# Nanobody mutations at the interface with a MORN repeat variant

The target was a MORN repeat variant from Streptomonospora.

Target sequence: MGMRVTDADVEQDDDGTVLYRGAPYTGEVVEVAPGGTVVALVTYHRGREHGPWCEWYPDGTPRVEGRVEFGRGAVGTWRTWHANGRLAEEHEFDDLGRRRAERRWDSEGTPTAERVYPDPA

Starting nanobody, numbered sequentially along the chain: QVQLQESGGGLVQPGGSLRLSCAASGFKLRLYWMSWVRQAPGEGREWVSTISNKGKDTYYADSVKGRFTIARDNVKNTLYLLMDSLKSDDTAVYYCARTIVGSDFILYWGQGTQVTVSS

Backbone model:
């Protein structure tokens, strides 16, 4: 069962550990725009970012999708979208959080950048 | 919508000081680690400084240690870079950035503010 609270319900200790009612939080923290739309959802385990990371435009269109693993940062595939729903950026990280590739497109779908990173030594 | 807007740049003489500001909107700054990066003409982006979400931990590139101070005001949703003892090598566009902890992935950047150090 995943717990969900808003950004207003949490505090942080000096080390940046996210707390809910004084204890390290496990679950989702959402940010809500004026008008009630959820615009960000970040997942925590024992007060540290770990799990799905999602963001939306105020109209509910996806803006960011990815995953964090504590101690590794961004892992796997991260995607961002233009407000029109077309893919804007795609970033690949390996399971240790090392950058492997990135691709970018303009709002009309035309590729504008691509980079592939060498295998880590 | 997430936006980062930098300000406070300008033309200064060597040895001068500037305070850069970054106003964040569309998200709560206090939840996130933030960084300053800079880009000089014809060069790649250079990491300058990072601050933890509560401000307890601060990190600096060797090129700016002892001269620059990163700060945040989570109530005003604003990030700062206090620059002292400026040198010509500090000339660049400065960007604030929202970063992912433990990663070099910059999720969002601002529009930038120009700092020019010349006599």
């Amino acid at each position: 069962m995943g717990m969900r609270v808003t950004d207003a319900d949490v505090e942080q200790d000096d080390d940046g550990t996210v707390l809910y009612r004084g204890a390290p939080y496990t679950g989702e923290v959402v940010e809500v725009a004026p008008g009630g739309t959820v615009v960000a959802l970040v997942t925590y385990h024992r007060g540290r970012e770990h799990g799905p990371w999602c963001e939306w435009y105020p109209d509910g269109t996806p803006r960011v999708e990815g995953r964090v693993e504590f101690g590794r940062g961004a892992v796997g595939t991260w995607r961002t979208w233009h407000a029109n729903g077309r893919l804007a950026e795609e970033h690949e990280f390996d399971d240790l959080g090392r950058r492997r590739a990135e691709r970018r497109w303009d709002s009309e779908g035309t590729p504008t950048a691509e980079r592939v990173y060498p295998d880590p030594a | 919508q997430v936006q980062l807007q930098e300000s406070g740049g300008g033309l200064v003489q060597p040895g001068g000081s500037l305070r850069l500001s970054c106003a964040a909107s569309g998200f709560k700054l206090r939840l996130y680690w933030m960084s300053w990066v800079r880009q000089a003409p014809g060069e790649g982006r250079e990491w300058v400084s990072t601050i933890s979400n509560k401000g307890k931990d601060t990190y600096y590139a060797d090129s700016v240690k002892g001269r620059f101070t990163i700060a945040r005001d989570n109530v005003k949703n604003t990030l700062y870079l206090l620059m002292d003892s400026l040198k010509s090598d500090d000339t660049a566009v400065y960007y604030c950035a929202r970063t992912i902890v433990g990663s070099d992935f910059i999720l969002y950047w601002g529009q930038g503010t120009q700092v020019t150090v010349s006599s």

All structures and changes in binding were computed, with designs compared by a score for the predicted interface, and nothing was measured in the laboratory.

## CDR3 at the target's strands

Trial 1 introduced R98Y in CDR3, and the mutant scored below the starting design. The arginine had formed a salt bridge with target E55, whereas the neutral tyrosine only grazed target W53. Binder Y32 also lost its hydrogen bond to target E31. The bulky ring may have fitted poorly, offering little in return for the lost interactions.

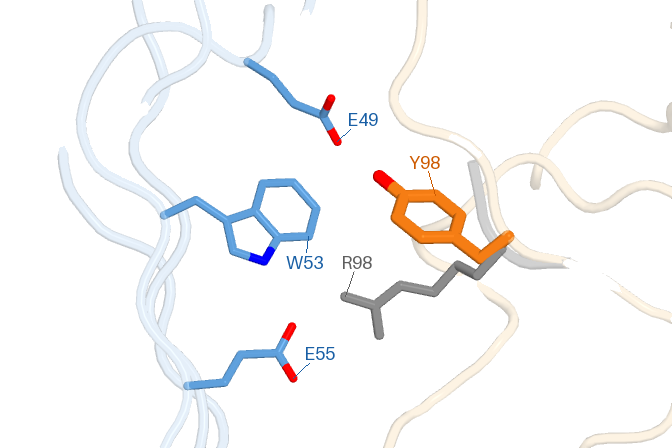
R98Y is shown with target E49, W53 and E55, with the old side chain in gray, the new one in orange and the target's residues in blue. Here and below, any dashes link polar atoms that lie close in one sampled model; the discussion ignores those that don't recur across predictions.

In trial 2, F105S in CDR3 made predicted binding far weaker. The phenylalanine had rested against an aromatic patch formed by target W78, H91 and F93. With serine, the binder could not be placed reliably, which suggested that a small polar side chain could not replace the ring's broad nonpolar surface.

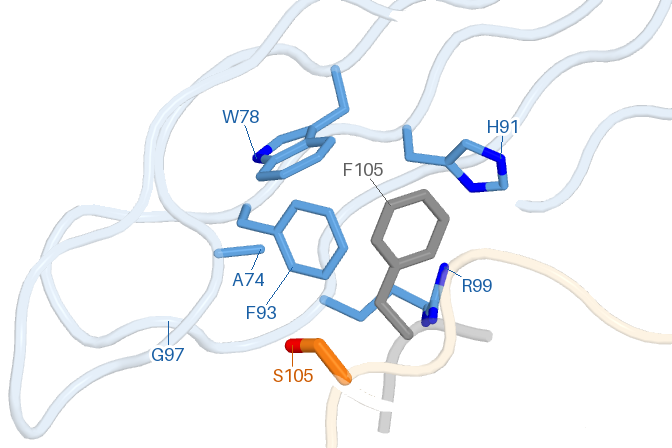
F105S is shown near target W78, H91 and F93.

## CDR2 and target residues 12 to 16

K56H, in trial 3, scored about level with the starting design. The lysine had lain against target D14 and formed a salt bridge with D15, both in an acidic loop. Histidine gave up the bridge but stayed against D14 and hydrogen-bonded to it. Target D7 also gained a salt bridge with binder K28 and a contact with binder L31, so gains and losses may have balanced.

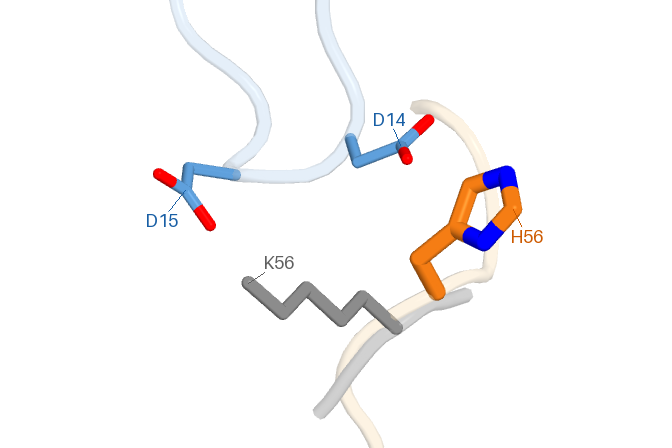
K56H appears beside target D14 and D15.

Trial 4 tested N53L and left predicted binding essentially unchanged. The asparagine had touched target G16 and hydrogen-bonded to its backbone, while leucine, whose side chain cannot form such bonds, leaned on target Q12 and G16. Binder R30 lost its backbone-mediated hydrogen bonds with target V10 and Q12. In possible compensation, target D7 formed salt bridges with binder K28 and R30 and met binder L31.

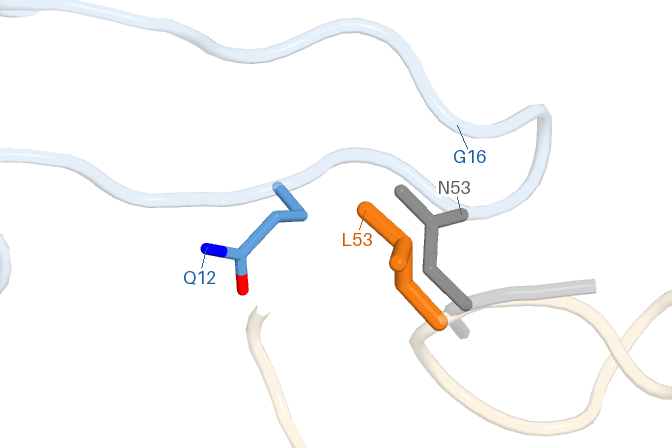
N53L is drawn with target Q12 and G16.

The K54N mutant of trial 5 was neither superior nor inferior by the score. Lysine had contacted target Q12 and D13 and hydrogen-bonded to the Q12 backbone. Asparagine bonded to the target's D14 backbone instead, while binder L31 reached target V10 and binder K56 lost its salt bridge with D15. The loop appeared to accept more than one polar arrangement.

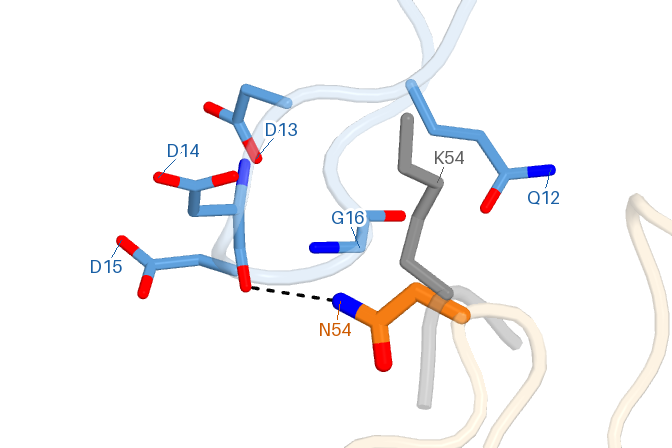
K54N is shown along target residues Q12 to G16.

## CDR3 near target E49, W53 and E55

In trial 6, R98H gave a predicted binder comparable to the starting design. The salt bridge with target E55 disappeared, as did the bond between binder Y32 and target E31. Both had also been lost with tyrosine, so those losses alone could not explain trial 1. Unlike tyrosine, the smaller histidine settled against target W53. This may have compensated, along with a new salt bridge from binder K28 to target D7 and contacts from binder L31 to target V10 and Q12.

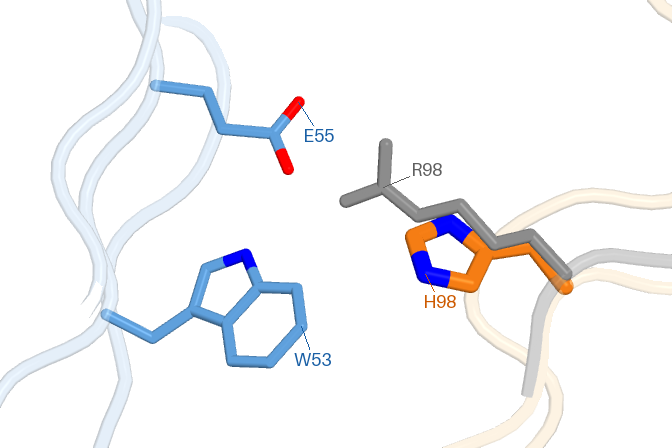
R98H appears with target W53 and E55.

V101T made little difference to the score in trial 7. Valine had made only glancing contact with target E49 and G73, and the similarly sized threonine added a hydrogen bond to E49. Such a bond replaces others made with water, which may be why it brought no clear benefit.

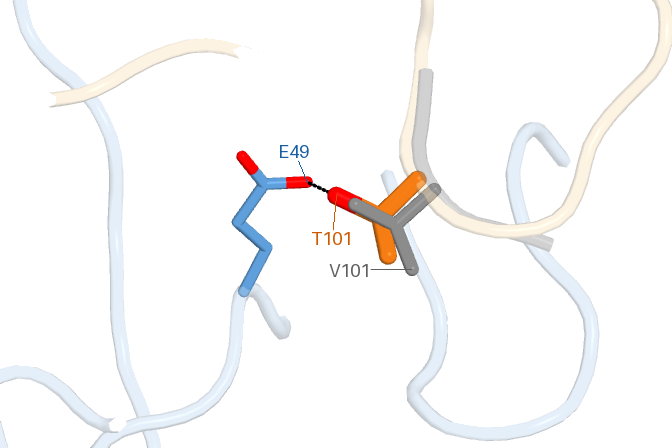
V101T is drawn next to target E49.

## CDR1 at position 31

Trial 8, L31I, produced a poorer predicted binder. Leucine had lightly brushed target D7, V10, Q12, E31 and E49, whereas isoleucine sat against D7. Binder N53 gained a contact with target Q12, and binder K56 lost its salt bridge with D15. Branching nearer the backbone may have shifted the loop, but the contacts gave no clear explanation, since the same bridge had been lost without penalty in earlier trials.

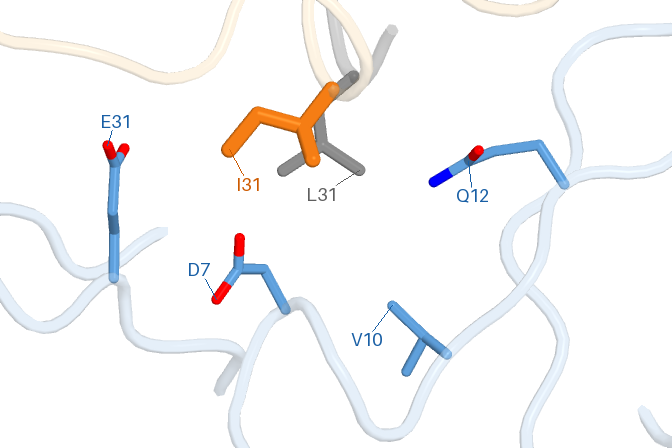
L31I is shown among target D7, V10, Q12 and E31.

## CDR3 around target W78

With I100N in trial 9, the design scored far below the starting nanobody. Isoleucine had nestled among target W53, G73, A74 and W78, and the asparagine mutant yielded no dependable model of the complex. A polar amide was probably ill suited to this largely nonpolar surface, where it would find few hydrogen-bonding partners.

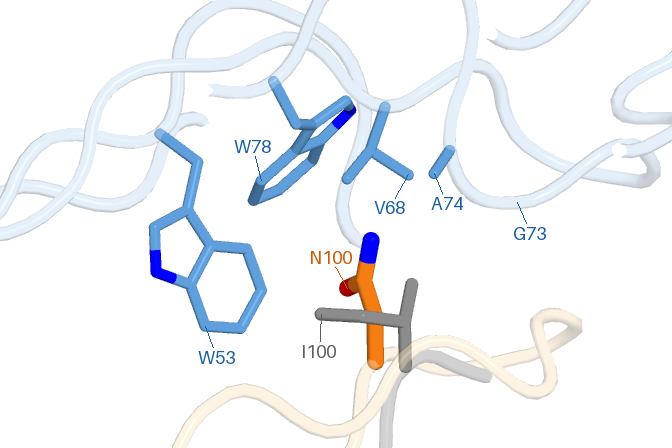
I100N appears with target W53, G73, A74 and W78.

F105N, in trial 10, was far inferior by the score. As with serine, the binding arrangement became uncertain once the ring facing target W78, H91 and F93 was removed. The two results together pointed to a need for a large hydrophobic side chain here.

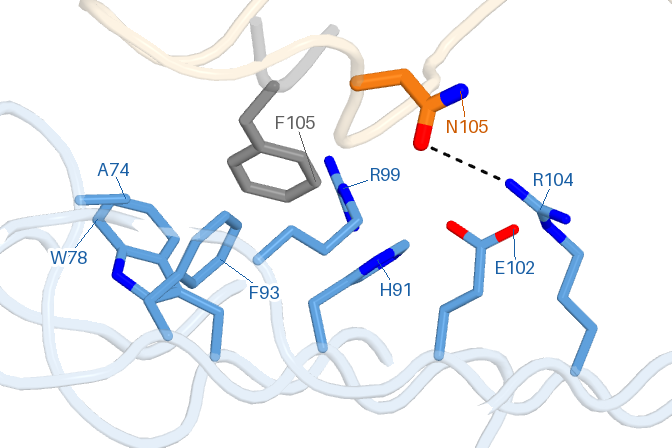
F105N is drawn near target W78, H91 and F93.

## CDR1 at position 30

Trial 11 introduced R30G, and predicted binding was much weaker. Arginine had hydrogen-bonded to the backbone of target D7 and V10, and to target Q12 through both its side chain and its own backbone. Glycine scarcely reached Q12. The hydrogen bonds from binder K28 to target E31 and from binder N53 to target G16 also vanished. The arginine therefore seemed to anchor this side of the interface, although glycine's flexibility may have added to the loss.

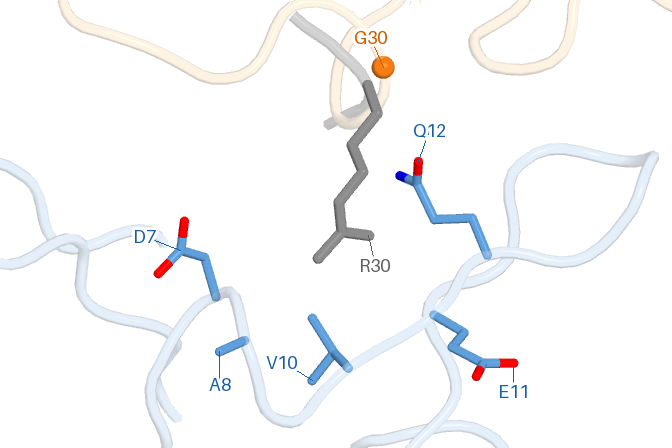
R30G is shown with target D7, V10 and Q12.

## The aromatic residues of CDR3

In trial 12, F105W scored on a par with the starting design. Tryptophan kept the phenylalanine's contacts with target W78, H91 and F93. Binder K28 and L31 came against target E31, while binder L107 lost contact with target W53. Set beside serine and asparagine, the result implied that the patch favored an aromatic partner, with no evident advantage from a larger ring.

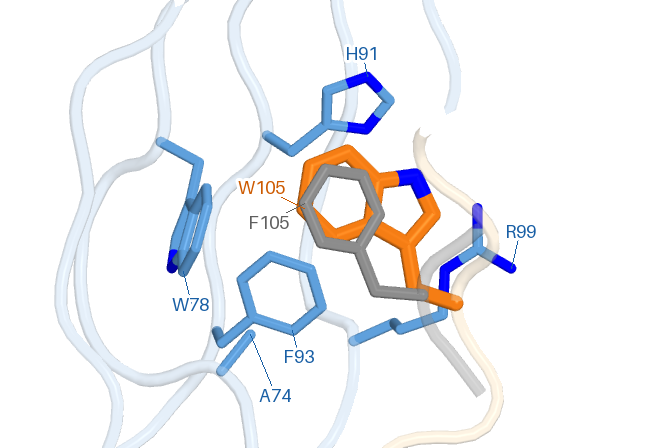
F105W appears beside target W78, H91 and F93.

Predicted binding held steady with Y108F in trial 13. Tyrosine had lain against target E55 and R63 and hydrogen-bonded to E55. Phenylalanine retained only the R63 contact, and binder K28 no longer rested on target D7. The tyrosine hydroxyl thus appeared dispensable.

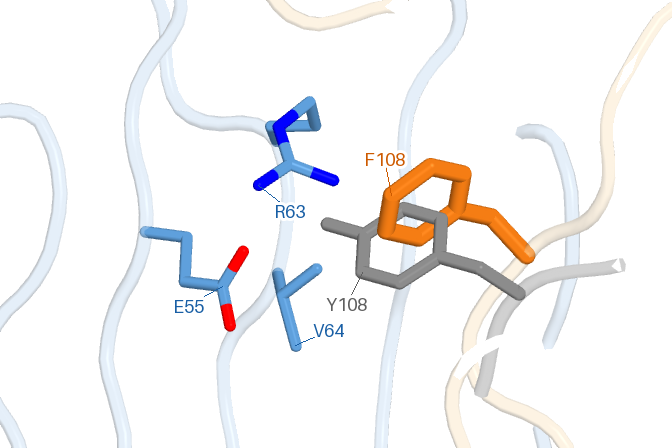
Y108F is drawn with target E55, R63 and V64.

## CDR1 at position 28

Trial 14, K28N, gave an about equally good predicted binder. A hydrogen bond to target D7 replaced the lysine's contact with that residue, and the bond from the binder's backbone to target E31 persisted. A positive charge did not seem necessary here, despite the acidic neighbors.

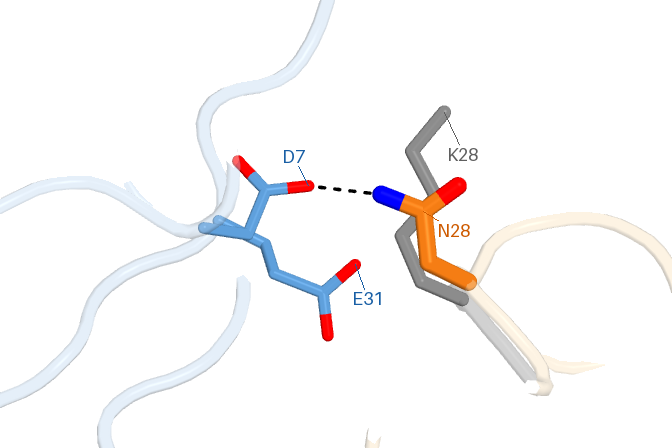
K28N is shown with target D7 and E31.

## CDR3 and target residues 71 to 78

G102P left the score about the same in trial 15. Glycine had only skimmed target R72 and G73, while proline fitted against target G71 and R72. Binder S103 gained a hydrogen bond to the backbone of target A74, and binder K28 lost its contact with D7. The loop evidently tolerated a rigid residue, but the added contacts brought no net gain. With no mutation yet retained, the starting nanobody was still the best design so far.

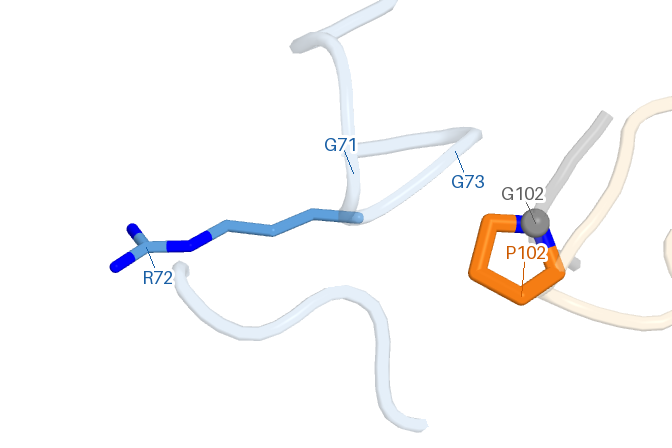
G102P appears alongside target G71, R72 and G73.

In trial 16, I100V scored far above the starting nanobody and became the best design so far. Valine, shorter by one carbon, kept the isoleucine's contacts with target A74 and W78 but gave up those with W53 and G73. In CDR1, binder K28, L31 and Y32 all gained close contact with target E31, while binder N53 lost its hydrogen bond to target G16. Unlike asparagine, valine preserved the position's nonpolar character, and its smaller size may have let CDR1 seat more closely.

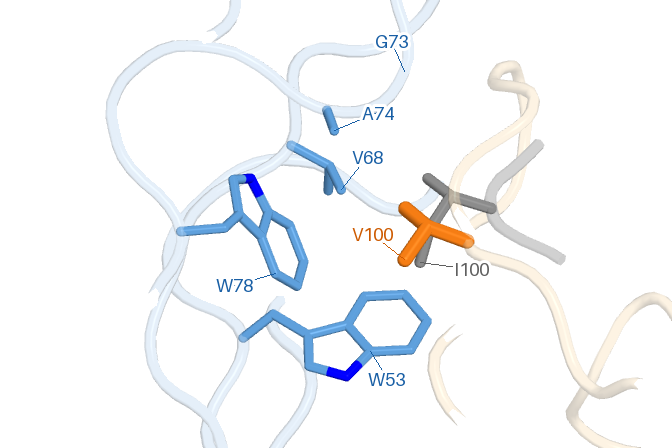
I100V is drawn among target W53, G73, A74 and W78.

## CDR2 at position 54

Trial 17 added K54A to the I100V design; predicted binding was stronger, and the mutation was kept. In that design the lysine had rested against target Q12 and G16, whereas alanine made only faint contact with target D13 to G16. Binder N53 regained its hydrogen bond to the G16 backbone, perhaps because removing the long side chain made room. The intermediate-sized asparagine had been neutral here, but it was tested without I100V, so the two mutations were not directly comparable.

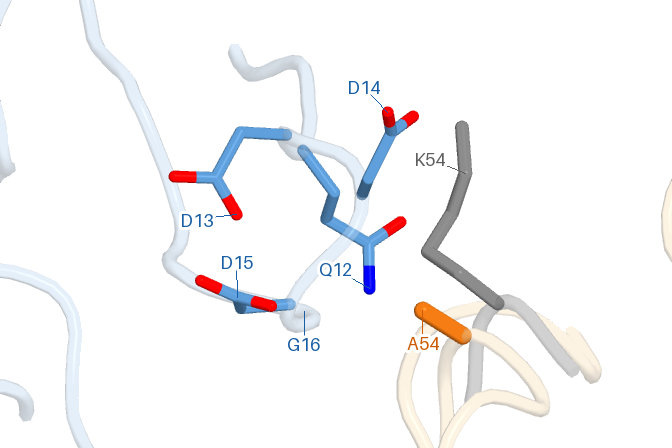
K54A is shown along target residues Q12 to G16.

## The whole interface

The best design overall carried K54A/I100V. It scored far above the starting nanobody, and its interface was predicted with confidence.

Final sequence: QVQLQESGGGLVQPGGSLRLSCAASGFKLRLYWMSWVRQAPGEGREWVSTISNAGKDTYYADSVKGRFTIARDNVKNTLYLLMDSLKSDDTAVYYCARTVVGSDFILYWGQGTQVTVSS

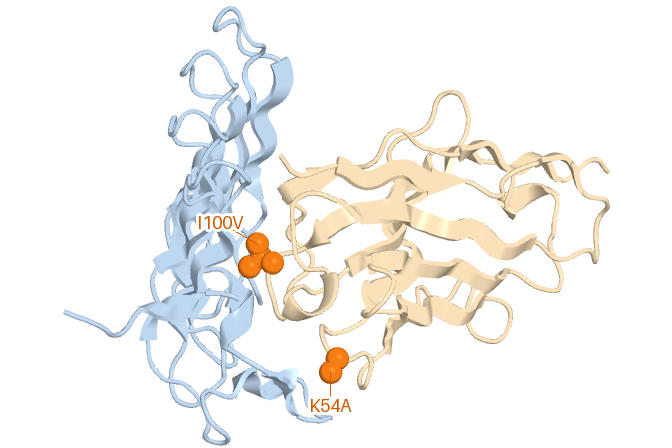
The final complex is shown with the target in pale blue, the binder in pale orange and the side chains changed by K54A/I100V as orange spheres.

The predictions favored a binder anchored by positions 30, 100 and 105. Arginine suited position 30, where it hydrogen-bonded to target D7, V10 and Q12. Position 100 called for a compact hydrophobic side chain against target A74 and W78, with valine preferred to isoleucine. Position 105 called for an aromatic ring, phenylalanine or tryptophan, against target W78, H91 and F93. Alongside V100, a small alanine was favored over lysine at binder position 54.

Binder position 98 accepted arginine or histidine, and positions 28, 53, 56, 101, 102 and 108 each tolerated the one substitution tried. The changes to avoid, by these predictions, were small polar residues at 100 or 105 and glycine at 30, followed by tyrosine at 98 and isoleucine at 31. Extra contacts at a mutated position did not reliably raise the score, and both retained mutations made a side chain smaller.